# Antibody swaps against an Acinetobacter response regulator

The target is a response regulator transcription factor from Acinetobacter.

Target sequence: MIGSSGLEALSKREIQILEKLSRGCTDAEISESIFLSINTVKWHLRKIYNKLQVRSRMEAMNEAKKQGLIE

Starting antibody Fv, numbered sequentially along each chain: VH: QVQLVQSGAEVKKPGASVKVSCKGSGYTFTKNNMHWVRQAPGQRLEWIGEINPRSATAKYNQKFKGRVTLTVDISASTAYMELSSLRSEDTAVYYCARLLWEDGAPFLDIWGQGTLVTVSS VL: DVVMTQSPLSLPVTPGEPASISCRSSQSLLGDNDVNYLNWYLQKPGQSPQLLIYGASNRASGVPDRFSGSGSGTDFTLKISRVEAEDVGVYYCMQNAQSPITFGQGTKVEIK

Structure prediction before any mutation:
């Protein structure tokens, strides 16, 4: 389940980025694949980490798997 | 008007245990992890651990060698810290603090008033 | 553990004058999202710590604009542009990049 009661849910774009992270994509690869600048990708990462309450991409992938947001 | 209100001061003998409570109000208790931090007289702040109130999962500072247990009672909007096998060097003010996230940065935004635990023979 | 080192440890100031506190970490606090996991707290005498700065440079709600934070990676600075009497207390930097969370030794700011 995305977050728990009262937490902001991940957007469709944020889930896309998480899926790319889980496949081992770099920020540059994500930037190219979804047509965003690297700075915009970083901005999305900050929002994702905010919502998942994590500090790194490894923690984000682990938390997203735990919540069933990615495989 | 977010508040964290802690239980009162305690005096304990070495070898005993203490359980400090921290009641949250003014926010949805399950939205934020609760952290515990202590400060011995004249010393720097020392992190004890944190608990996720949704999963009841805790992380601990290994310096306490398994002497700390963090728990929550969601229905009472209360977090608890239990420290066992007390030693004189455990004499400190114990704080609970709420973890908030903004722009990807985590920080302890609201702190309880502190609970003095004195361990003396 | 990430070691946090503050300087100076004691900072006597004259009201109206600027003050500057340095914090250095033994490891980079810059995350892969370009966030610096560095916070500044003020503990006034007899009180709980209160947040001043998060993410190295963002003022917390209600904190006067005379407080500013800067730095990245391992070197961080808290500045007070004009110290006021209510600014006395012990200032701590805190890293939240790695477990365990660690604090600096504190910088005691007092009126001389």

All structures and binding effects here are model predictions, and experiments might show something different.

## The target's N-terminus and the surface around its Y49

What does heavy R54T do to binding? It weakens predicted binding, so the starting design remains the parent sequence. Heavy R54, in CDR-H2, rests against target S4 and L7, whereas threonine only grazes target S5. The antibody shifts, and heavy D103 loses its backbone hydrogen bond to target N50. Threonine is probably too short to cover this part of the target.

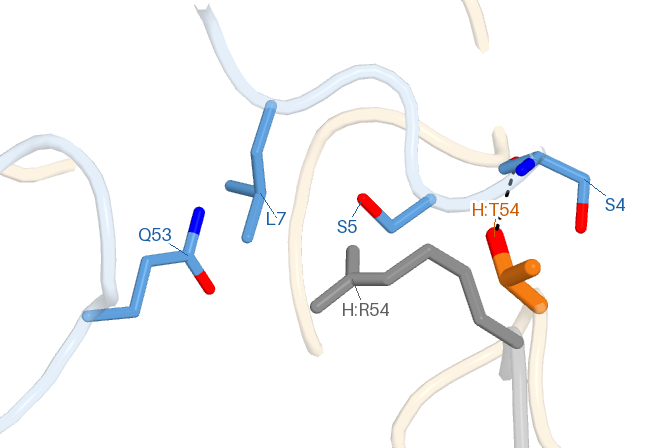
Heavy R54T, with the old side chain in gray, the new one in orange, and target S4, S5, L7 and Q53 in blue. Only one of the repeated predictions is pictured each time, with dashes for its possible hydrogen bonds; only those that persist from model to model count as bonds in the text.

Does light N33T strengthen or weaken the complex? It strengthens the modelled complex and joins the parent sequence. This CDR-L1 position keeps its backbone hydrogen bond to target R46 and its packing against R46 and Y49, and now reaches target L45 too. Threonine's methyl group plausibly suits that nonpolar neighbour. Elsewhere, light S99 gains a hydrogen bond to target R55, although heavy K59 brings a like charge near that arginine and heavy-chain backbone bonds to target N50 and Q53 are lost.

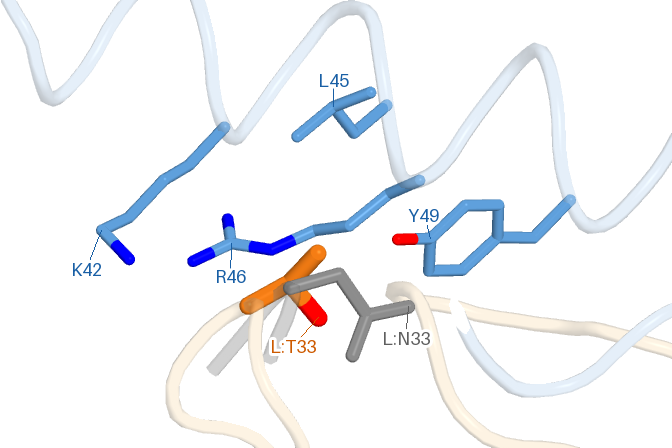
Light N33T beside target K42, L45, R46 and Y49.

Does heavy K31N with light T33I/N96D disrupt association? Yes, predicted association suffers, and the mutant is dropped. Heavy N31 settles against target G6, light I33 keeps threonine's contacts, and light D96 forms a salt bridge with target R55, where asparagine made a hydrogen bond. These look favorable, but the antibody moves and light S99 loses its bond to R55. The contacts do not single out a cause.

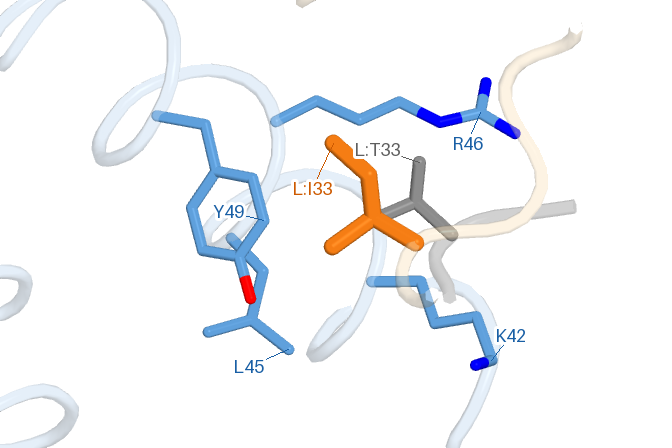
Light T33I among target K42, L45, R46 and Y49.

Should heavy K31N alone be avoided? Not necessarily; it is predicted to be neutral, and the parent sequence stays. Lysine at this CDR-H1 position only brushes target G6 and Q53, and asparagine is similarly loose near target S5, L7 and Q53. The previous loss therefore probably involves the light-chain swaps.

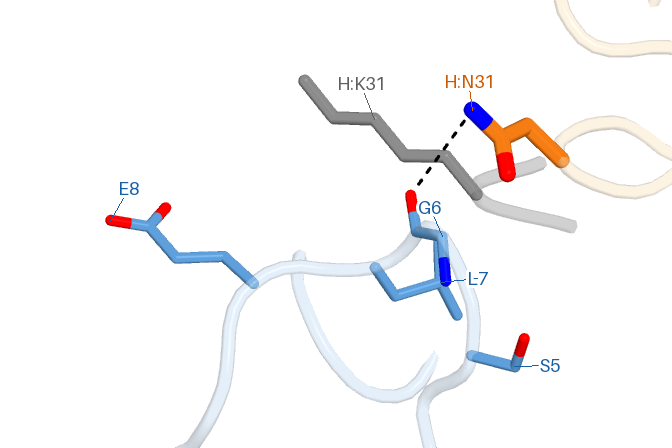
Heavy K31N near target S5, G6, L7 and E8.

What does heavy R54F with light T33K do to binding? It greatly weakens predicted binding and is discarded. In the parent sequence, heavy R54 lies against target L7, and light T33 against target L45, R46 and Y49. The mutant cannot be placed reliably, so its contacts are unknown. A long, positive lysine beside target R46 could cause crowding and repulsion, but the phenylalanine may also contribute.

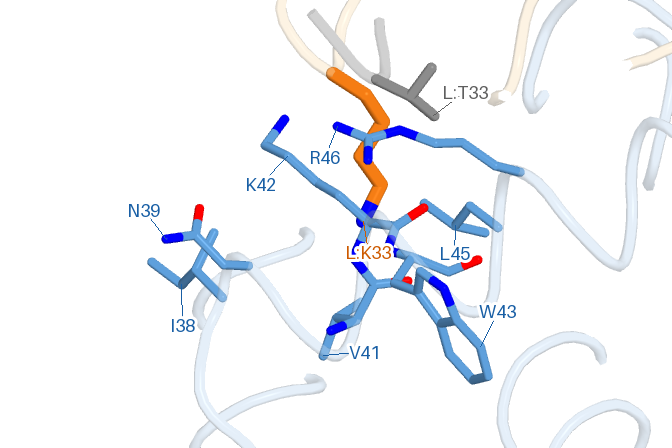
Light T33K laid onto the parent sequence's pose, near target residues including K42, W43, L45 and R46.

## CDR-L1 and the loops around it

Does heavy G104L with light Y37N strengthen or weaken the complex? It weakens the computed complex, and neither swap is kept. Heavy position 104 only skims target R46 as either glycine or leucine. Light Y37 lies against target R55 and hydrogen-bonds to its backbone, while asparagine makes no lasting contact. Heavy W101 also leaves target V54 and R55, and light S99 loses its bond to R55. Losing tyrosine's reach and flat ring is the likelier cause, though it is not isolated.

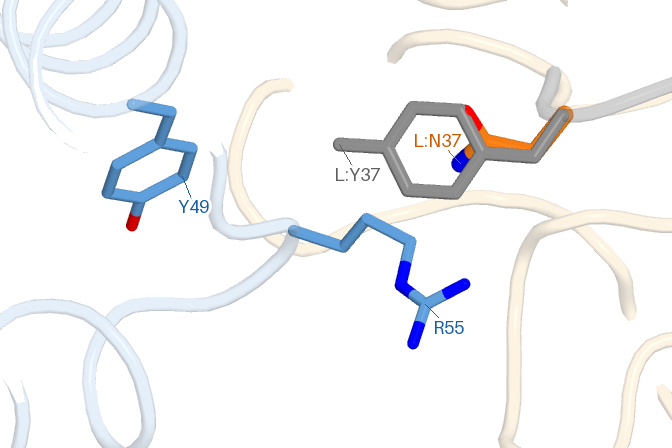
Light Y37N with target Y49 and R55.

Does heavy T30Y with light D32M disrupt association? Yes, severely in the prediction, so the parent sequence stands. Heavy T30 hardly meets target S5 and G6. Light D32 is much more engaged, hydrogen-bonding to target Y49, to the backbone of target R57 and, through its own backbone, to target K42. The mutant has no dependable bound structure. Methionine lacks aspartate's acceptor oxygens, which may explain the loss, although the bulky tyrosine cannot be cleared.

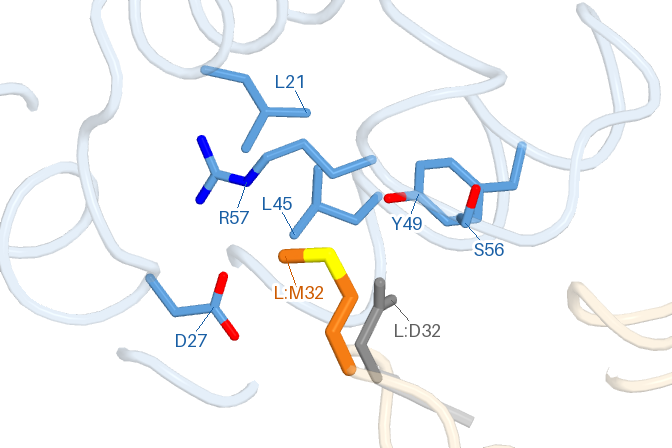
Light D32M near target residues including D27, Y49, S56 and R57.

Should heavy S55N with light T33I/Q98H be avoided? Yes, predicted binding drops, and the mutant is set aside. Heavy S55 and light Q98 lightly touch target E63 and R55 respectively, and their replacements hold no stable contact. Light I33 again keeps threonine's contacts, but light D32 and D34 lose contacts with target K42. Both mutants carrying this isoleucine fare worse, hinting that extra bulk is unhelpful, though both carry other swaps.

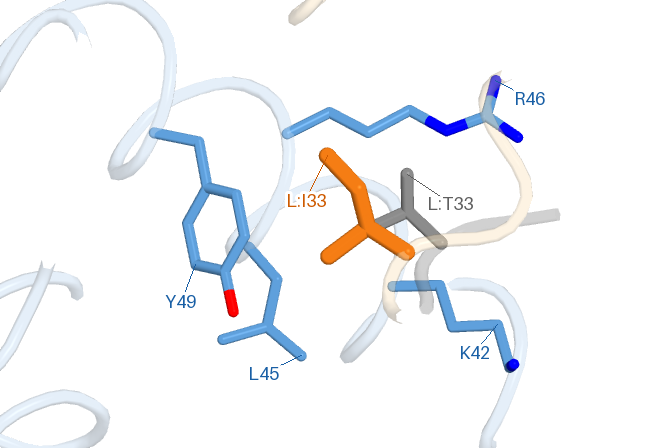
Light T33I beside target K42, L45, R46 and Y49.

What does heavy N33H/G104S with light D34N do to binding? It weakens modelled binding and is not kept. Heavy S104 gains hydrogen bonds to target N50 and the backbone of R46, which glycine only grazed. However, heavy H33 gives up asparagine's packing and backbone bond with target Q53, and light N34 still touches target K42 but without a complementary charge. The antibody also shifts. These losses seem to outweigh the serine's new bonds.

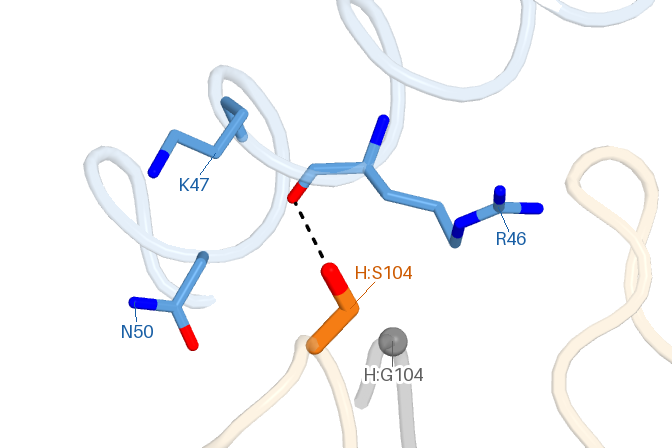
Heavy G104S with target R46, K47 and N50.

## The rim and centre of the interface

Does heavy T30P with light S99T strengthen or weaken the complex? It is predicted to strengthen it, and both swaps enter the parent sequence. Proline rests on target I2, a nonpolar match, where threonine only brushed target S5 and G6. Light T99 gives up serine's hydrogen bond to target R55. Meanwhile, heavy N33 gains a bond to the backbone of target Q53, and heavy L99 closes against that residue. A better-seated heavy chain may explain the gain, but neither swap can claim it alone.

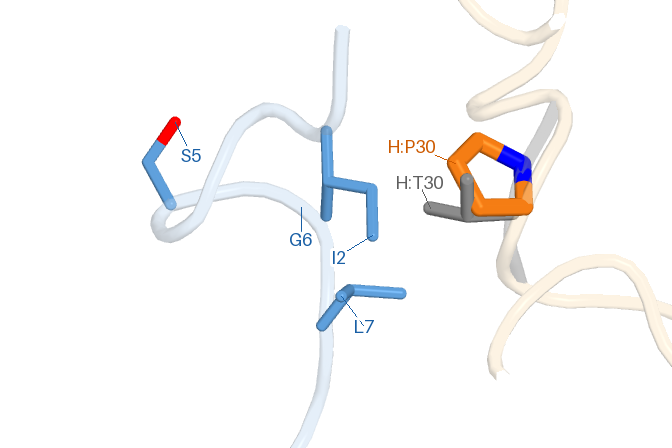
Heavy T30P near target I2, S5, G6 and L7.

Does heavy S55T/L99V disrupt association? No, computed association is essentially unaffected, and the parent sequence is retained. Heavy T55 loses serine's faint touch on target E63, and the shorter heavy V99 no longer reaches target Q53. As the antibody shifts, heavy N33 also releases Q53, but heavy W101 moves onto it and heavy G104 makes a backbone bond to target N50. The exchanges appear to balance.

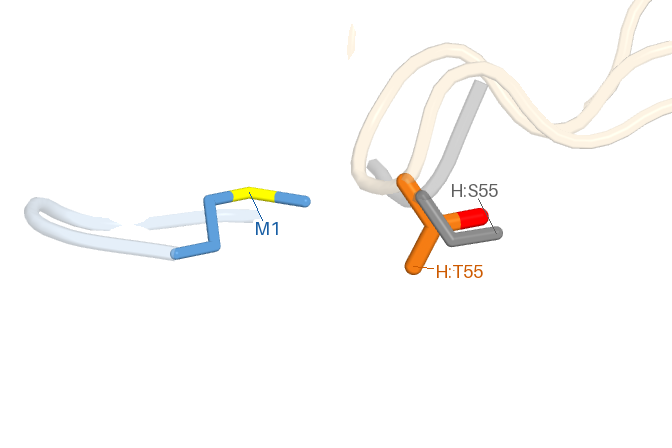
Heavy S55T near target M1, with the old binder laid onto the new pose.

Should light D32R be avoided? Yes, predicted binding drops sharply, and the swap is rejected. Aspartate nestles against target Y49 and R57, hydrogen-bonding to the tyrosine and to the arginine's backbone. No trustworthy placement emerges for the mutant. This lone swap shows that the position matters, probably because a long, positive donor cannot replace a short, negative acceptor near target K42 and R57.

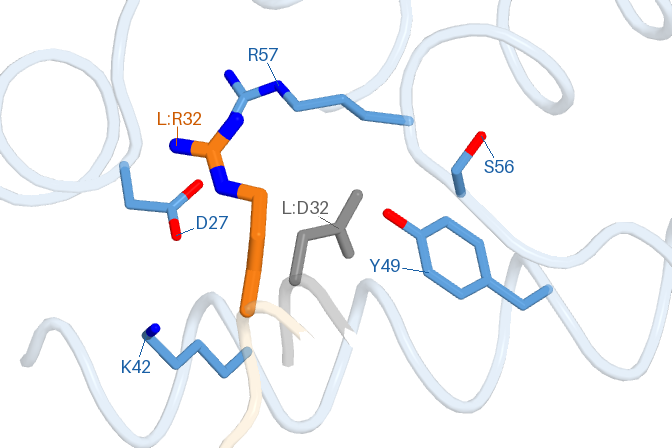
Light D32R laid onto the parent sequence's pose, with target D27, K42, Y49, S56 and R57.

What does heavy T57W with light T33E do to binding? It greatly weakens predicted binding, and neither swap carries forward. Heavy T57 only grazes target K66, while light T33 fits against target L45, R46 and Y49. The mutant's structure is too uncertain to give new contacts. Glutamate might seem a natural partner for target R46, yet mutants with either charge at light 33 fare badly. Size or burial of charge could be the problem, as could the large tryptophan.

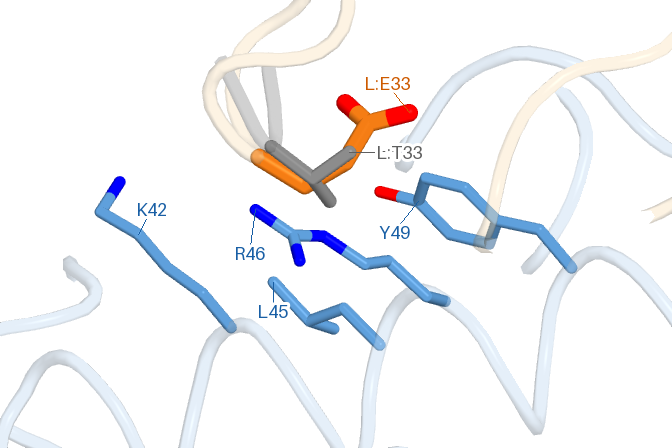
Light T33E beside target K42, L45, R46 and Y49.

## The heavy-chain loops

Does heavy K31N strengthen or weaken the complex in the current parent sequence? It does neither in the model and is not adopted. Lysine skims target G6, L7 and Q53, and asparagine skims only Q53. Heavy N52 takes over from heavy R54 in bonding to the backbone of target L52, and heavy S55 engages target E63 and K66, with no evident net benefit.

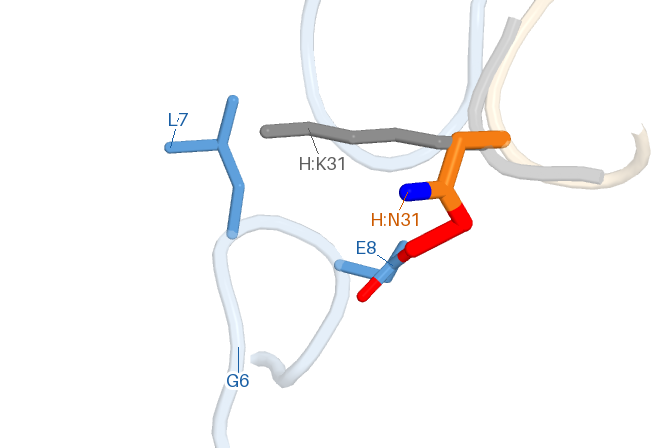
Heavy K31N near target G6, L7 and E8.

Does heavy K31N/A58T/W101F disrupt association? No, predicted association is promoted, and this mutant becomes the parent sequence. Heavy N31 now rests on target L7, while heavy position 58 has no lasting contact before or after. In CDR-H3, phenylalanine keeps tryptophan's packing with target Y49 and N50 but trades V54 and R55 for Q53. Heavy S55 and T57 gain hydrogen bonds to target E63, and heavy T57 also bonds to target K66. The smaller ring may let CDR-H2 settle closer. Since heavy K31N alone is neutral, the gain probably needs at least one of the other swaps.

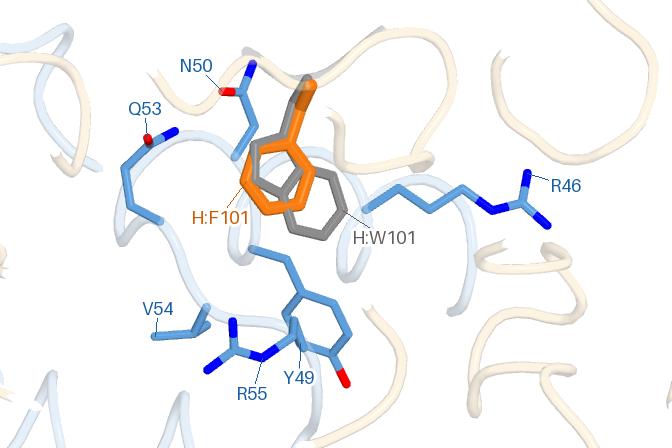
Heavy W101F among target R46, Y49, N50, Q53, V54 and R55.

Should heavy N31Y/R54M be avoided? Not necessarily; expected binding holds steady, and the parent sequence is unchanged. Tyrosine lies against target L7, as asparagine did. Methionine loses arginine's hydrogen bond to the backbone of target G6, but keeps target L7 and adds I2. Set beside heavy R54T, this suggests that reach matters more than charge here, although the tyrosine could be compensating.

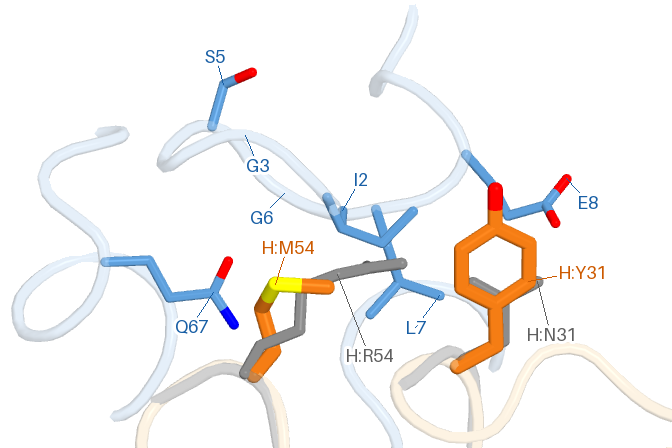
Heavy N31Y/R54M near target residues including I2, G6, L7 and Q67.

## The whole interface

The best design carries heavy T30P/K31N/A58T/W101F and light N33T/S99T. It is predicted to bind far better than the starting design, through a confidently modelled interface.

Final sequence: VH: QVQLVQSGAEVKKPGASVKVSCKGSGYTFPNNNMHWVRQAPGQRLEWIGEINPRSATTKYNQKFKGRVTLTVDISASTAYMELSSLRSEDTAVYYCARLLFEDGAPFLDIWGQGTLVTVSS VL: DVVMTQSPLSLPVTPGEPASISCRSSQSLLGDTDVNYLNWYLQKPGQSPQLLIYGASNRASGVPDRFSGSGSGTDFTLKISRVEAEDVGVYYCMQNAQTPITFGQGTKVEIK

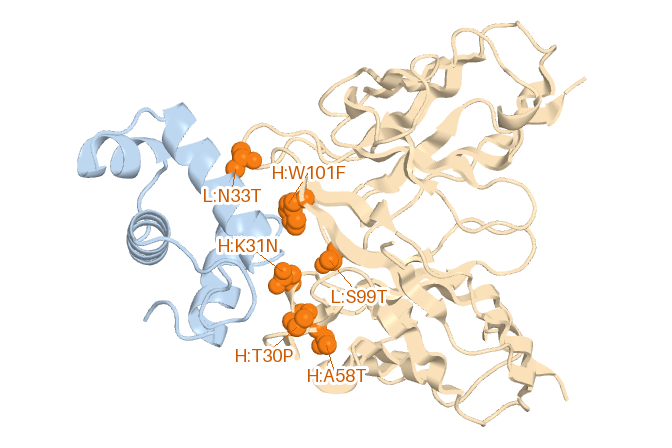
The final complex, with the target in pale blue, the binder in pale orange and the side chains that differ from the start as orange spheres.

In the light chain, the predictions most clearly favor a short, acidic acceptor at position 32, facing target Y49 and the R57 backbone, and a compact threonine at 33, against target L45, R46 and Y49. Less directly, they support keeping light D34 opposite target K42, and light Y37 and N96 on target R55.

In the heavy chain, the favored design has an aromatic ring at 101 against target Y49, N50 and Q53, with heavy N33 and L99 also holding Q53. Small polar side chains at heavy 52, 55 and 57 bond to the patch formed by target E63 and K66, while heavy E50 and K59 form salt bridges with target R55 and E59. Proline at heavy 30 and a long side chain at heavy 54 appear to suit the target's N-terminus, and heavy 31 is tolerant.

The predictions argue against arginine at light 32 and threonine at heavy 54. On the weaker evidence of combined swaps, they also disfavor methionine at light 32, larger or charged residues at light 33, and removing the ring at light 37.